# Side-chain swaps in an antibody Fv against a putative pterin-4-alpha-carbinolamine dehydratase

The site on this bacterial target, a putative pterin-4-alpha-carbinolamine dehydratase, posed a problem of mixed chemistry. A helix rich in aspartate also carried an arginine, an alanine and a tyrosine, with loops alongside. A binder had to accommodate both kinds of charge, exposed backbone and nonpolar surface in a small space.

Target: MDLLKKKCVPCEGGMPPLNRADAQDYLDEVPSWTLDKDAKRISKEFKFKDFIGAINFVERVADLAEMEGHHPDIHVYYNKVVLELSTHAIGGLSENDFILAAKIDASK

Starting Fv: VH: QITLKESGPTLVKPTQTLTLTCTFSGFSLTTGEVRVSWIRQPPGKALEWLALIGAGDLKRNNPSLKSRLTVTKDTSKNQVVLTMTNMDPVDTATYYCARSLLGGYFDYWGQGTLVTVSS VL: DIQMTQSPSSLSTSVGDRVTITCRASQGIYSLLAWYQQKPGKAPKLLIYEASSLQSGVASRFSGSGSGTDFTFTISSLQPEDVATYFCQQTWQQPQTFGQGTKLEIK

Predicted starting complex, target first:
Amino acid sequence: MDLLKKKCVPCEGGMPPLNRADAQDYLDEVPSWTLDKDAKRISKEFKFKDFIGAINFVERVADLAEMEGHHPDIHVYYNKVVLELSTHAIGGLSENDFILAAKIDASK
Amino acid sequence: QITLKESGPTLVKPTQTLTLTCTFSGFSLTTGEVRVSWIRQPPGKALEWLALIGAGDLKRNNPSLKSRLTVTKDTSKNQVVLTMTNMDPVDTATYYCARSLLGGYFDYWGQGTLVTVSS
Amino acid sequence: DIQMTQSPSSLSTSVGDRVTITCRASQGIYSLLAWYQQKPGKAPKLLIYEASSLQSGVASRFSGSGSGTDFTFTISSLQPEDVATYFCQQTWQQPQTFGQGTKLEIK
Repeated sequence: MDLLKKKCVPCEGGMPPLNRADAQDYLDEVPSWTLDKDAKRISKEFKFKDFIGAINFVERVADLAEMEGHHPDIHVYYNKVVLELSTHAIGGLSENDFILAAKIDASK
Repeated sequence: QITLKESGPTLVKPTQTLTLTCTFSGFSLTTGEVRVSWIRQPPGKALEWLALIGAGDLKRNNPSLKSRLTVTKDTSKNQVVLTMTNMDPVDTATYYCARSLLGGYFDYWGQGTLVTVSS
Repeated sequence: DIQMTQSPSSLSTSVGDRVTITCRASQGIYSLLAWYQQKPGKAPKLLIYEASSLQSGVASRFSGSGSGTDFTFTISSLQPEDVATYFCQQTWQQPQTFGQGTKLEIK
């Protein structure tokens, strides 16, 4: 899979989320991210030298998320940022979550 | 039309290596959502998923068969190859290749090939 | 691995009867279950995916329901051509595993 060349597309409500096997297949393209035990979200922690570094990263993620039309949950703890990705409309994971994860990794 | 067809030997002696080829048409393994799996069925018994191969470097083997399985592909020929080492009479089964999209269910199957492992 | 247990293992009934086959997963699989029909000497044919979605080209007398661990496959009115073995498959996680099958016969 070449997630960096893909673009996020809107998911219709009522579509099923990725099963665990498919989510794991996508996760292998972004191996630094963690799949939760229910396979409904992925997450990653990013550490920075200082608070401003963390905030600058959040701003880059925000720009990327707006471009893709797909948005993470963003948690800032001083010099750490935790990103969580899921597709709310379907109650789990979609390809969009992994596309955005890959692009976030490439932007760091 | 989407089709898949298995080819290879129908008789193998114990300890030998089995090599089966799946030739398919009507789709490609270049998209990230397409998988081709190998599945076997011993006579009168349940189906057992063996391995899959997809786009890029995506490969998965059933852990119950550990390192006995190798799956490779030639996307220019629309072929997938299963290699299974150290064959034993308990490996006697009909071997299928089957396609799935995301979701893990198999919407198109080959006709199957019976492989008998005996002295 | 997730174990799939079907009931009954065999069933003999009459044309026109309603047929019910159940499948139980050893752990929750949400609604990620498929049903297959297999006639002697043939490859399986996908009938139902995601517990209740009918595959294209499959007769409407076939249906499925359930979620979590307990699933049901139904033939509303048995036809002669439905004599086959029926299998469930969990599609939640690898290795995808299959039920042992239910052999359906006509009296």

All structures and effects on binding were computed, and are plausible estimates rather than measurements. Numbering is sequential along each chain. Each round made one swap in the best design so far, called the reference. Binder residues are marked heavy-chain or light-chain.

## Round 1: light-chain L32N

Carrying light-chain L32N, the binder was predicted to bind better than the starting design and became the reference. Leucine had rested against target N19, which the asparagine only grazed. Heavy-chain L102 also lost contact with target Y26, and light-chain Q93 lost its hydrogen bond to target R20. These contacts did not explain the gain.

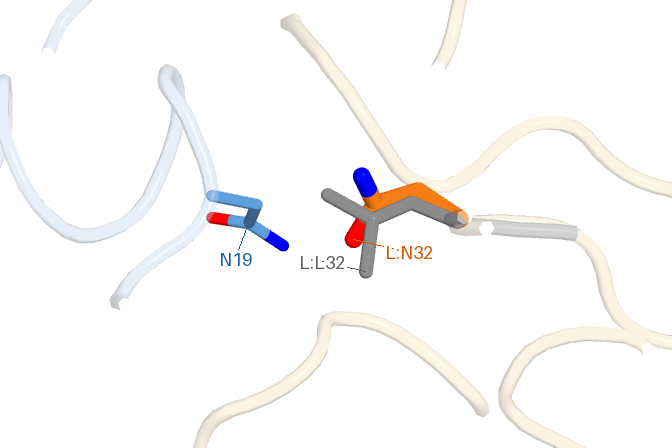
Light-chain L32N near target N19, with the old side chain gray, the new one orange and target residues blue. Dashes in these pictures mark polar contacts in a single prediction; the text counts only contacts that most of the models share.

## Round 2: light-chain W92Y

The computed verdict on light-chain W92Y was much worse binding. Tryptophan at this CDR-L3 position had lain against target N19, R20 and A39, while its backbone hydrogen-bonded to that of target R20 and A21. With tyrosine, the complex could not be modelled reliably, suggesting that the smaller ring was a poor substitute for the indole.

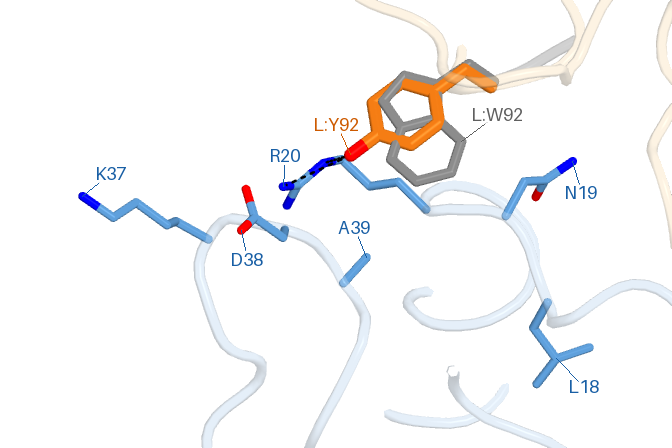
Light-chain W92Y with target N19, R20, A39 and neighbours.

## Round 3: heavy-chain R60Y

Heavy-chain R60Y probably meant a large loss in affinity, as modelled. The CDR-H2 arginine had formed salt bridges with target D25 and D28, whereas the variant had no dependable placement. Losing a positive charge opposite the acidic helix was a likely cause.

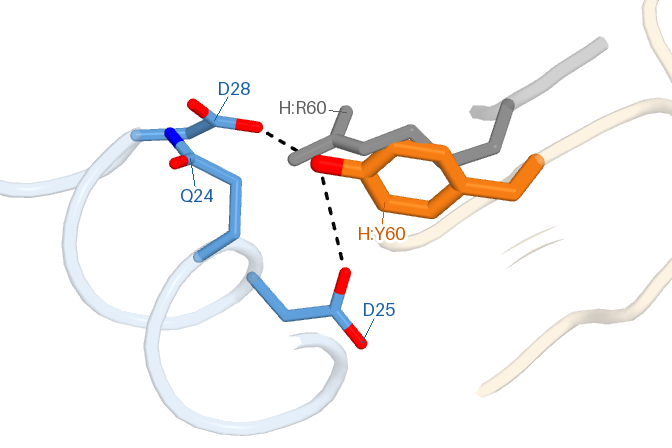
Heavy-chain R60Y with target Q24, D25 and D28.

## Round 4: light-chain Q93D

In the presence of light-chain Q93D, predicted binding appeared enhanced. Glutamine had simply leaned on target R20. Aspartate kept that contact and added a salt bridge, so matching the local positive charge plausibly supplied the gain. The swap was carried forward.

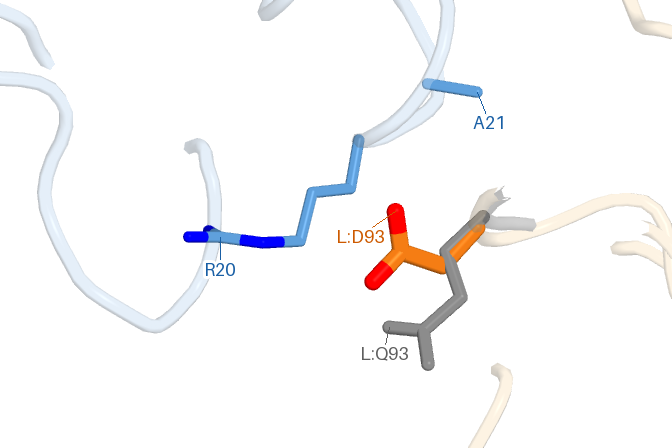
Light-chain Q93D with target R20 and A21.

## Round 5: heavy-chain R60Y

In predicted binding, heavy-chain R60Y was severely impaired against the updated reference. The salt bridges to target D25 and D28 disappeared, and tyrosine found no lasting contact. A new hydrogen bond from light-chain Q94 to target D25 evidently did not compensate.

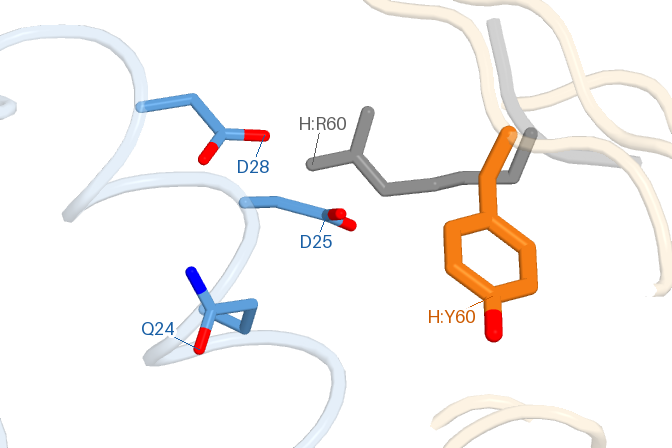
Heavy-chain R60Y beside target Q24, D25 and D28.

## Round 6: heavy-chain R35Y

Put simply, heavy-chain R35Y was expected to make the binder hold far less tightly. The CDR-H1 arginine had formed a salt bridge with target D25, but tyrosine engaged nothing consistently. The acidic face seemed to need positive charge here too.

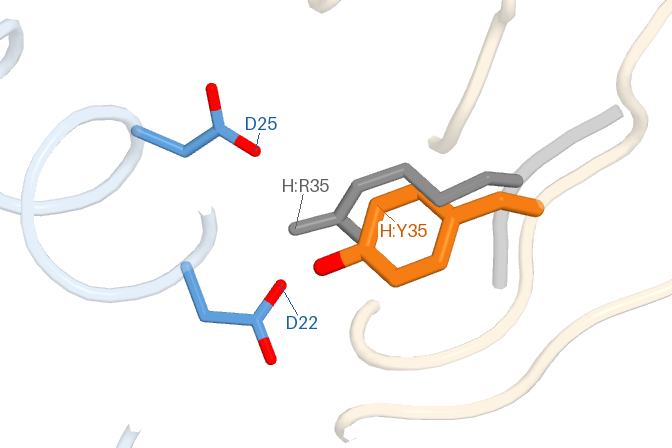
Heavy-chain R35Y with target D22 and D25.

## Round 7: light-chain T91G

With light-chain T91G, the binder fell below the reference in computed binding. The backbone hydrogen bond to target N19 survived, and light-chain N32 gained a hydrogen bond to the same residue, so contacts did not account for the loss. Glycine may have made CDR-L3 too flexible.

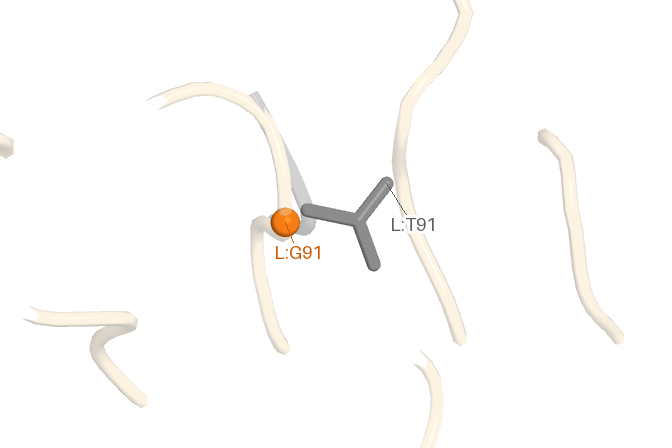
Light-chain T91G, with no target residue near enough to be drawn.

## Round 8: light-chain D93M

For light-chain D93M, the verdict was that modelled binding worsened. Methionine still touched target R20 but could not form aspartate's salt bridge. This supported the inference that charge mattered here beyond simple contact.

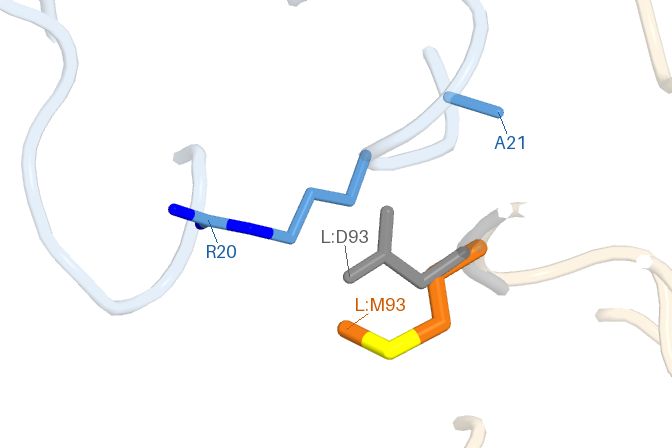
Light-chain D93M with target R20 and A21.

## Round 9: heavy-chain R60T

Heavy-chain R60T read as a probable loss in predicted affinity. A hydrogen bond to target D25 replaced the salt bridges to target D25 and D28, and light-chain Q94 also gained a hydrogen bond to target D25. Threonine's remaining polar link may explain why it cost less than tyrosine.

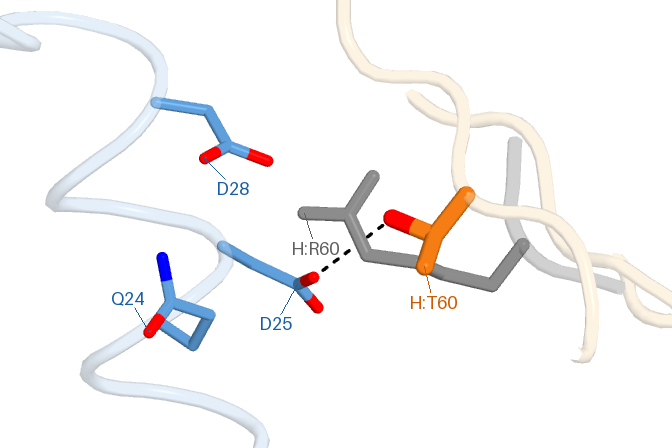
Heavy-chain R60T with target Q24, D25 and D28.

## Round 10: heavy-chain G56R

With heavy-chain G56R present, computed binding appeared essentially unaffected. The CDR-H2 glycine had made no stable contact. Arginine lay against target M1, hydrogen-bonded to its backbone and formed a salt bridge with target E29. The cost of ordering and desolvating a long side chain may have offset these additions, and glycine was retained.

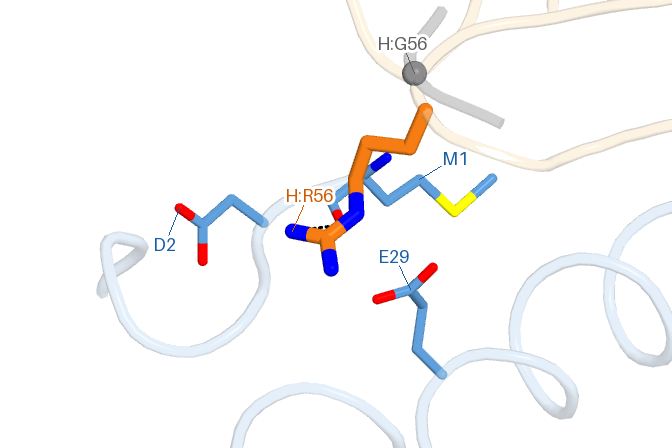
Heavy-chain G56R with target M1, D2 and E29.

## Round 11: light-chain W92I

The light-chain W92I variant was greatly impaired in predicted binding. Tryptophan had covered target N19, R20, D38 and A39 and made backbone hydrogen bonds to target R20 and A21. Isoleucine left the binding arrangement uncertain. Taken with the tyrosine result, this suggested that neither hydrophobicity nor aromaticity sufficed without the indole's breadth.

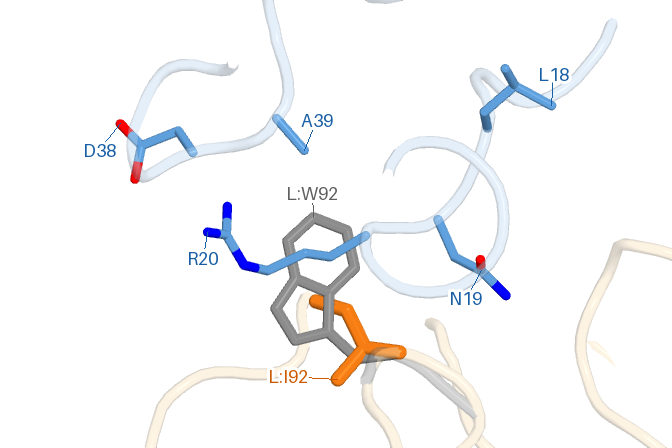
Light-chain W92I, laid onto the earlier design's pose, with target L18, N19, R20, D38 and A39.

## Round 12: heavy-chain G56K

Heavy-chain G56K was predicted to leave the binder holding about as tightly as before. Unlike glycine, lysine reached the backbone of target M1 with a hydrogen bond and target E29 with a salt bridge. As with arginine, the added contacts brought no clear benefit, and the reference stood.

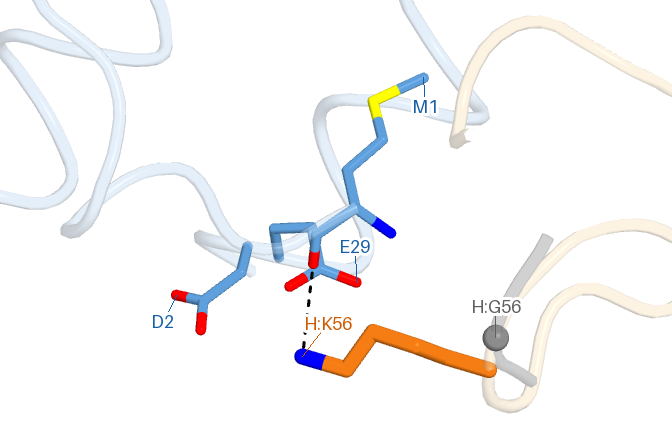
Heavy-chain G56K with target M1, D2 and E29.

## Round 13: heavy-chain G32F

Carrying heavy-chain G32F, the binder improved on the reference in modelled binding. Where the CDR-H1 glycine had offered no persistent contact, phenylalanine settled against target M1, D25 and Y26. The ring probably buried nonpolar surface on the methionine and tyrosine. The swap was kept.

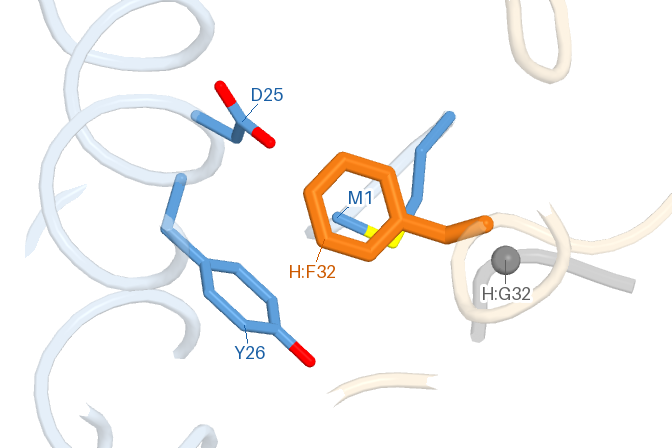
Heavy-chain G32F with target M1, D25 and Y26.

## Round 14: light-chain D93E

The computed verdict on light-chain D93E was roughly steady binding. In this reference's model, aspartate touched target R20 without the earlier salt bridge, while glutamate made both the contact and the bridge. Their shared charge may have mattered more than exact geometry. Aspartate stayed.

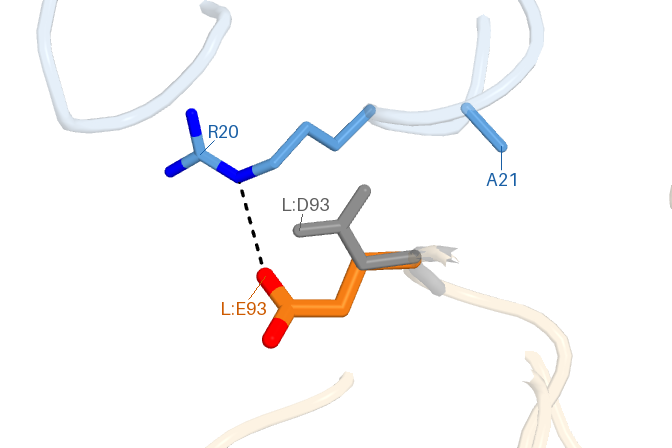
Light-chain D93E with target R20 and A21.

## Round 15: light-chain Q94Y

Light-chain Q94Y probably brought a gain in affinity, by prediction, and entered the reference. Glutamine had contacted target A21. Tyrosine kept that contact and extended to target D25, adding packing and a hydrogen bond. Heavy-chain R60 also gained a hydrogen bond to the backbone of target Q24, and light-chain D93 gained one to the same residue, so part of the benefit may have been indirect.

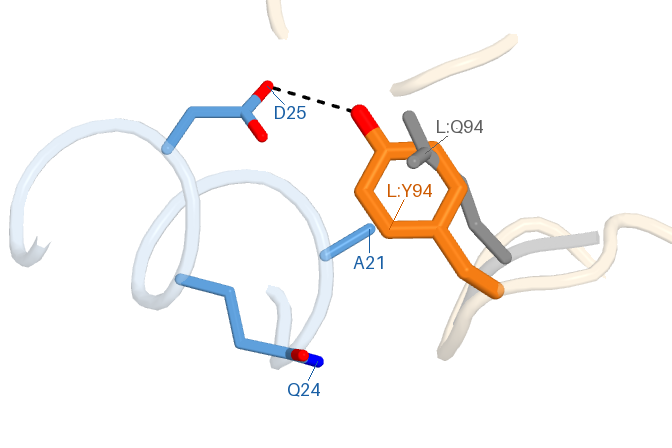
Light-chain Q94Y with target A21, Q24 and D25.

## Round 16: heavy-chain L102D

In the presence of heavy-chain L102D, modelled binding appeared diminished. The CDR-H3 leucine had sat against target D22 and Y26. Aspartate merely brushed target D22, which also lost a salt bridge it had by then formed with heavy-chain R35. Lost packing and repulsion between carboxylates were both plausible causes.

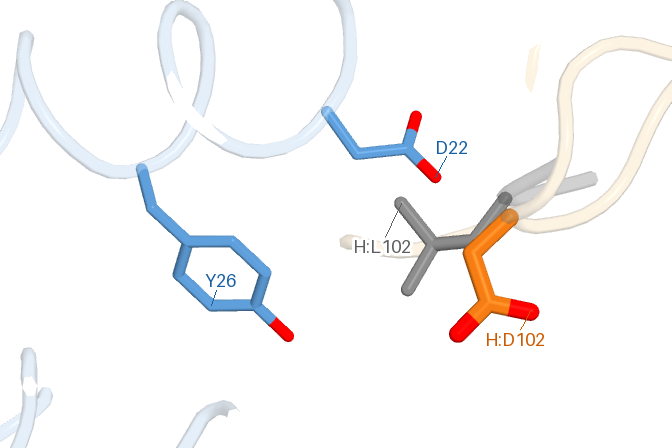
Heavy-chain L102D with target D22 and Y26.

## Round 17: heavy-chain L58Y

In computed binding, the heavy-chain L58Y variant was impaired. Tyrosine preserved the CDR-H2 leucine's contact with target D25 and added a hydrogen bond to it, but heavy-chain R35 lost its salt bridge to target D22. The bulkier ring may have disturbed the neighbouring charge pairs.

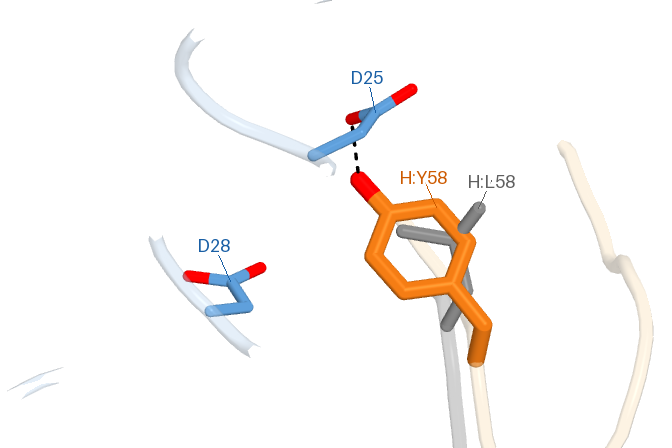
Heavy-chain L58Y with target D25 and D28.

## Round 18: light-chain Y30S

Put simply, light-chain Y30S left the predicted grip about the same. The CDR-L1 tyrosine had rested on target K40, while serine made no sustained contact, which implied that this interaction contributed little. The swap was not kept.

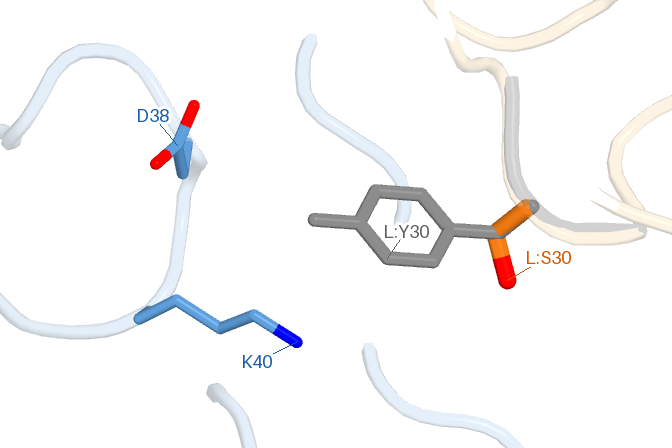
Light-chain Y30S with target D38 and K40.

## The final design

The best design combined heavy-chain G32F with light-chain L32N, Q93D and Q94Y. It was predicted to bind far better than the starting Fv, and its interface was modelled with confidence.

Final Fv: VH: QITLKESGPTLVKPTQTLTLTCTFSGFSLTTFEVRVSWIRQPPGKALEWLALIGAGDLKRNNPSLKSRLTVTKDTSKNQVVLTMTNMDPVDTATYYCARSLLGGYFDYWGQGTLVTVSS VL: DIQMTQSPSSLSTSVGDRVTITCRASQGIYSNLAWYQQKPGKAPKLLIYEASSLQSGVASRFSGSGSGTDFTFTISSLQPEDVATYFCQQTWDYPQTFGQGTKLEIK

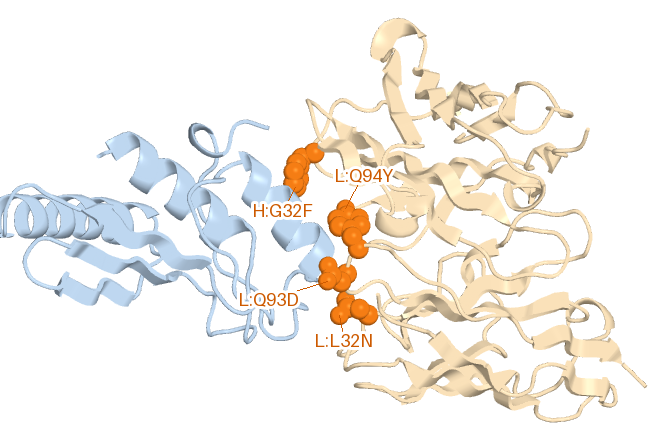
The whole final complex, with the target pale blue, the binder pale orange and side chains that differ from the start as orange spheres.

## What this target wanted from a binder

The predictions favored arginines at heavy-chain 35 and 60, facing target D22, D25 and D28, and either acidic residue at light-chain 93, facing target R20. They favored tryptophan at light-chain 92, spanning target N19, R20, D38 and A39, with threonine preferred to glycine at light-chain 91. Around this core, they preferred phenylalanine at heavy-chain 32, tyrosine at light-chain 94 and leucines at heavy-chain 58 and 102. Asparagine outperformed leucine at light-chain 32 for unclear reasons.

The changes to avoid were neutral replacements for the arginines or the acid, smaller substitutes for the tryptophan, a carboxylate beside target D22 and tyrosine at heavy-chain 58. Added contacts alone were a poor guide: basic residues at heavy-chain 56 reached the target without improving predicted binding.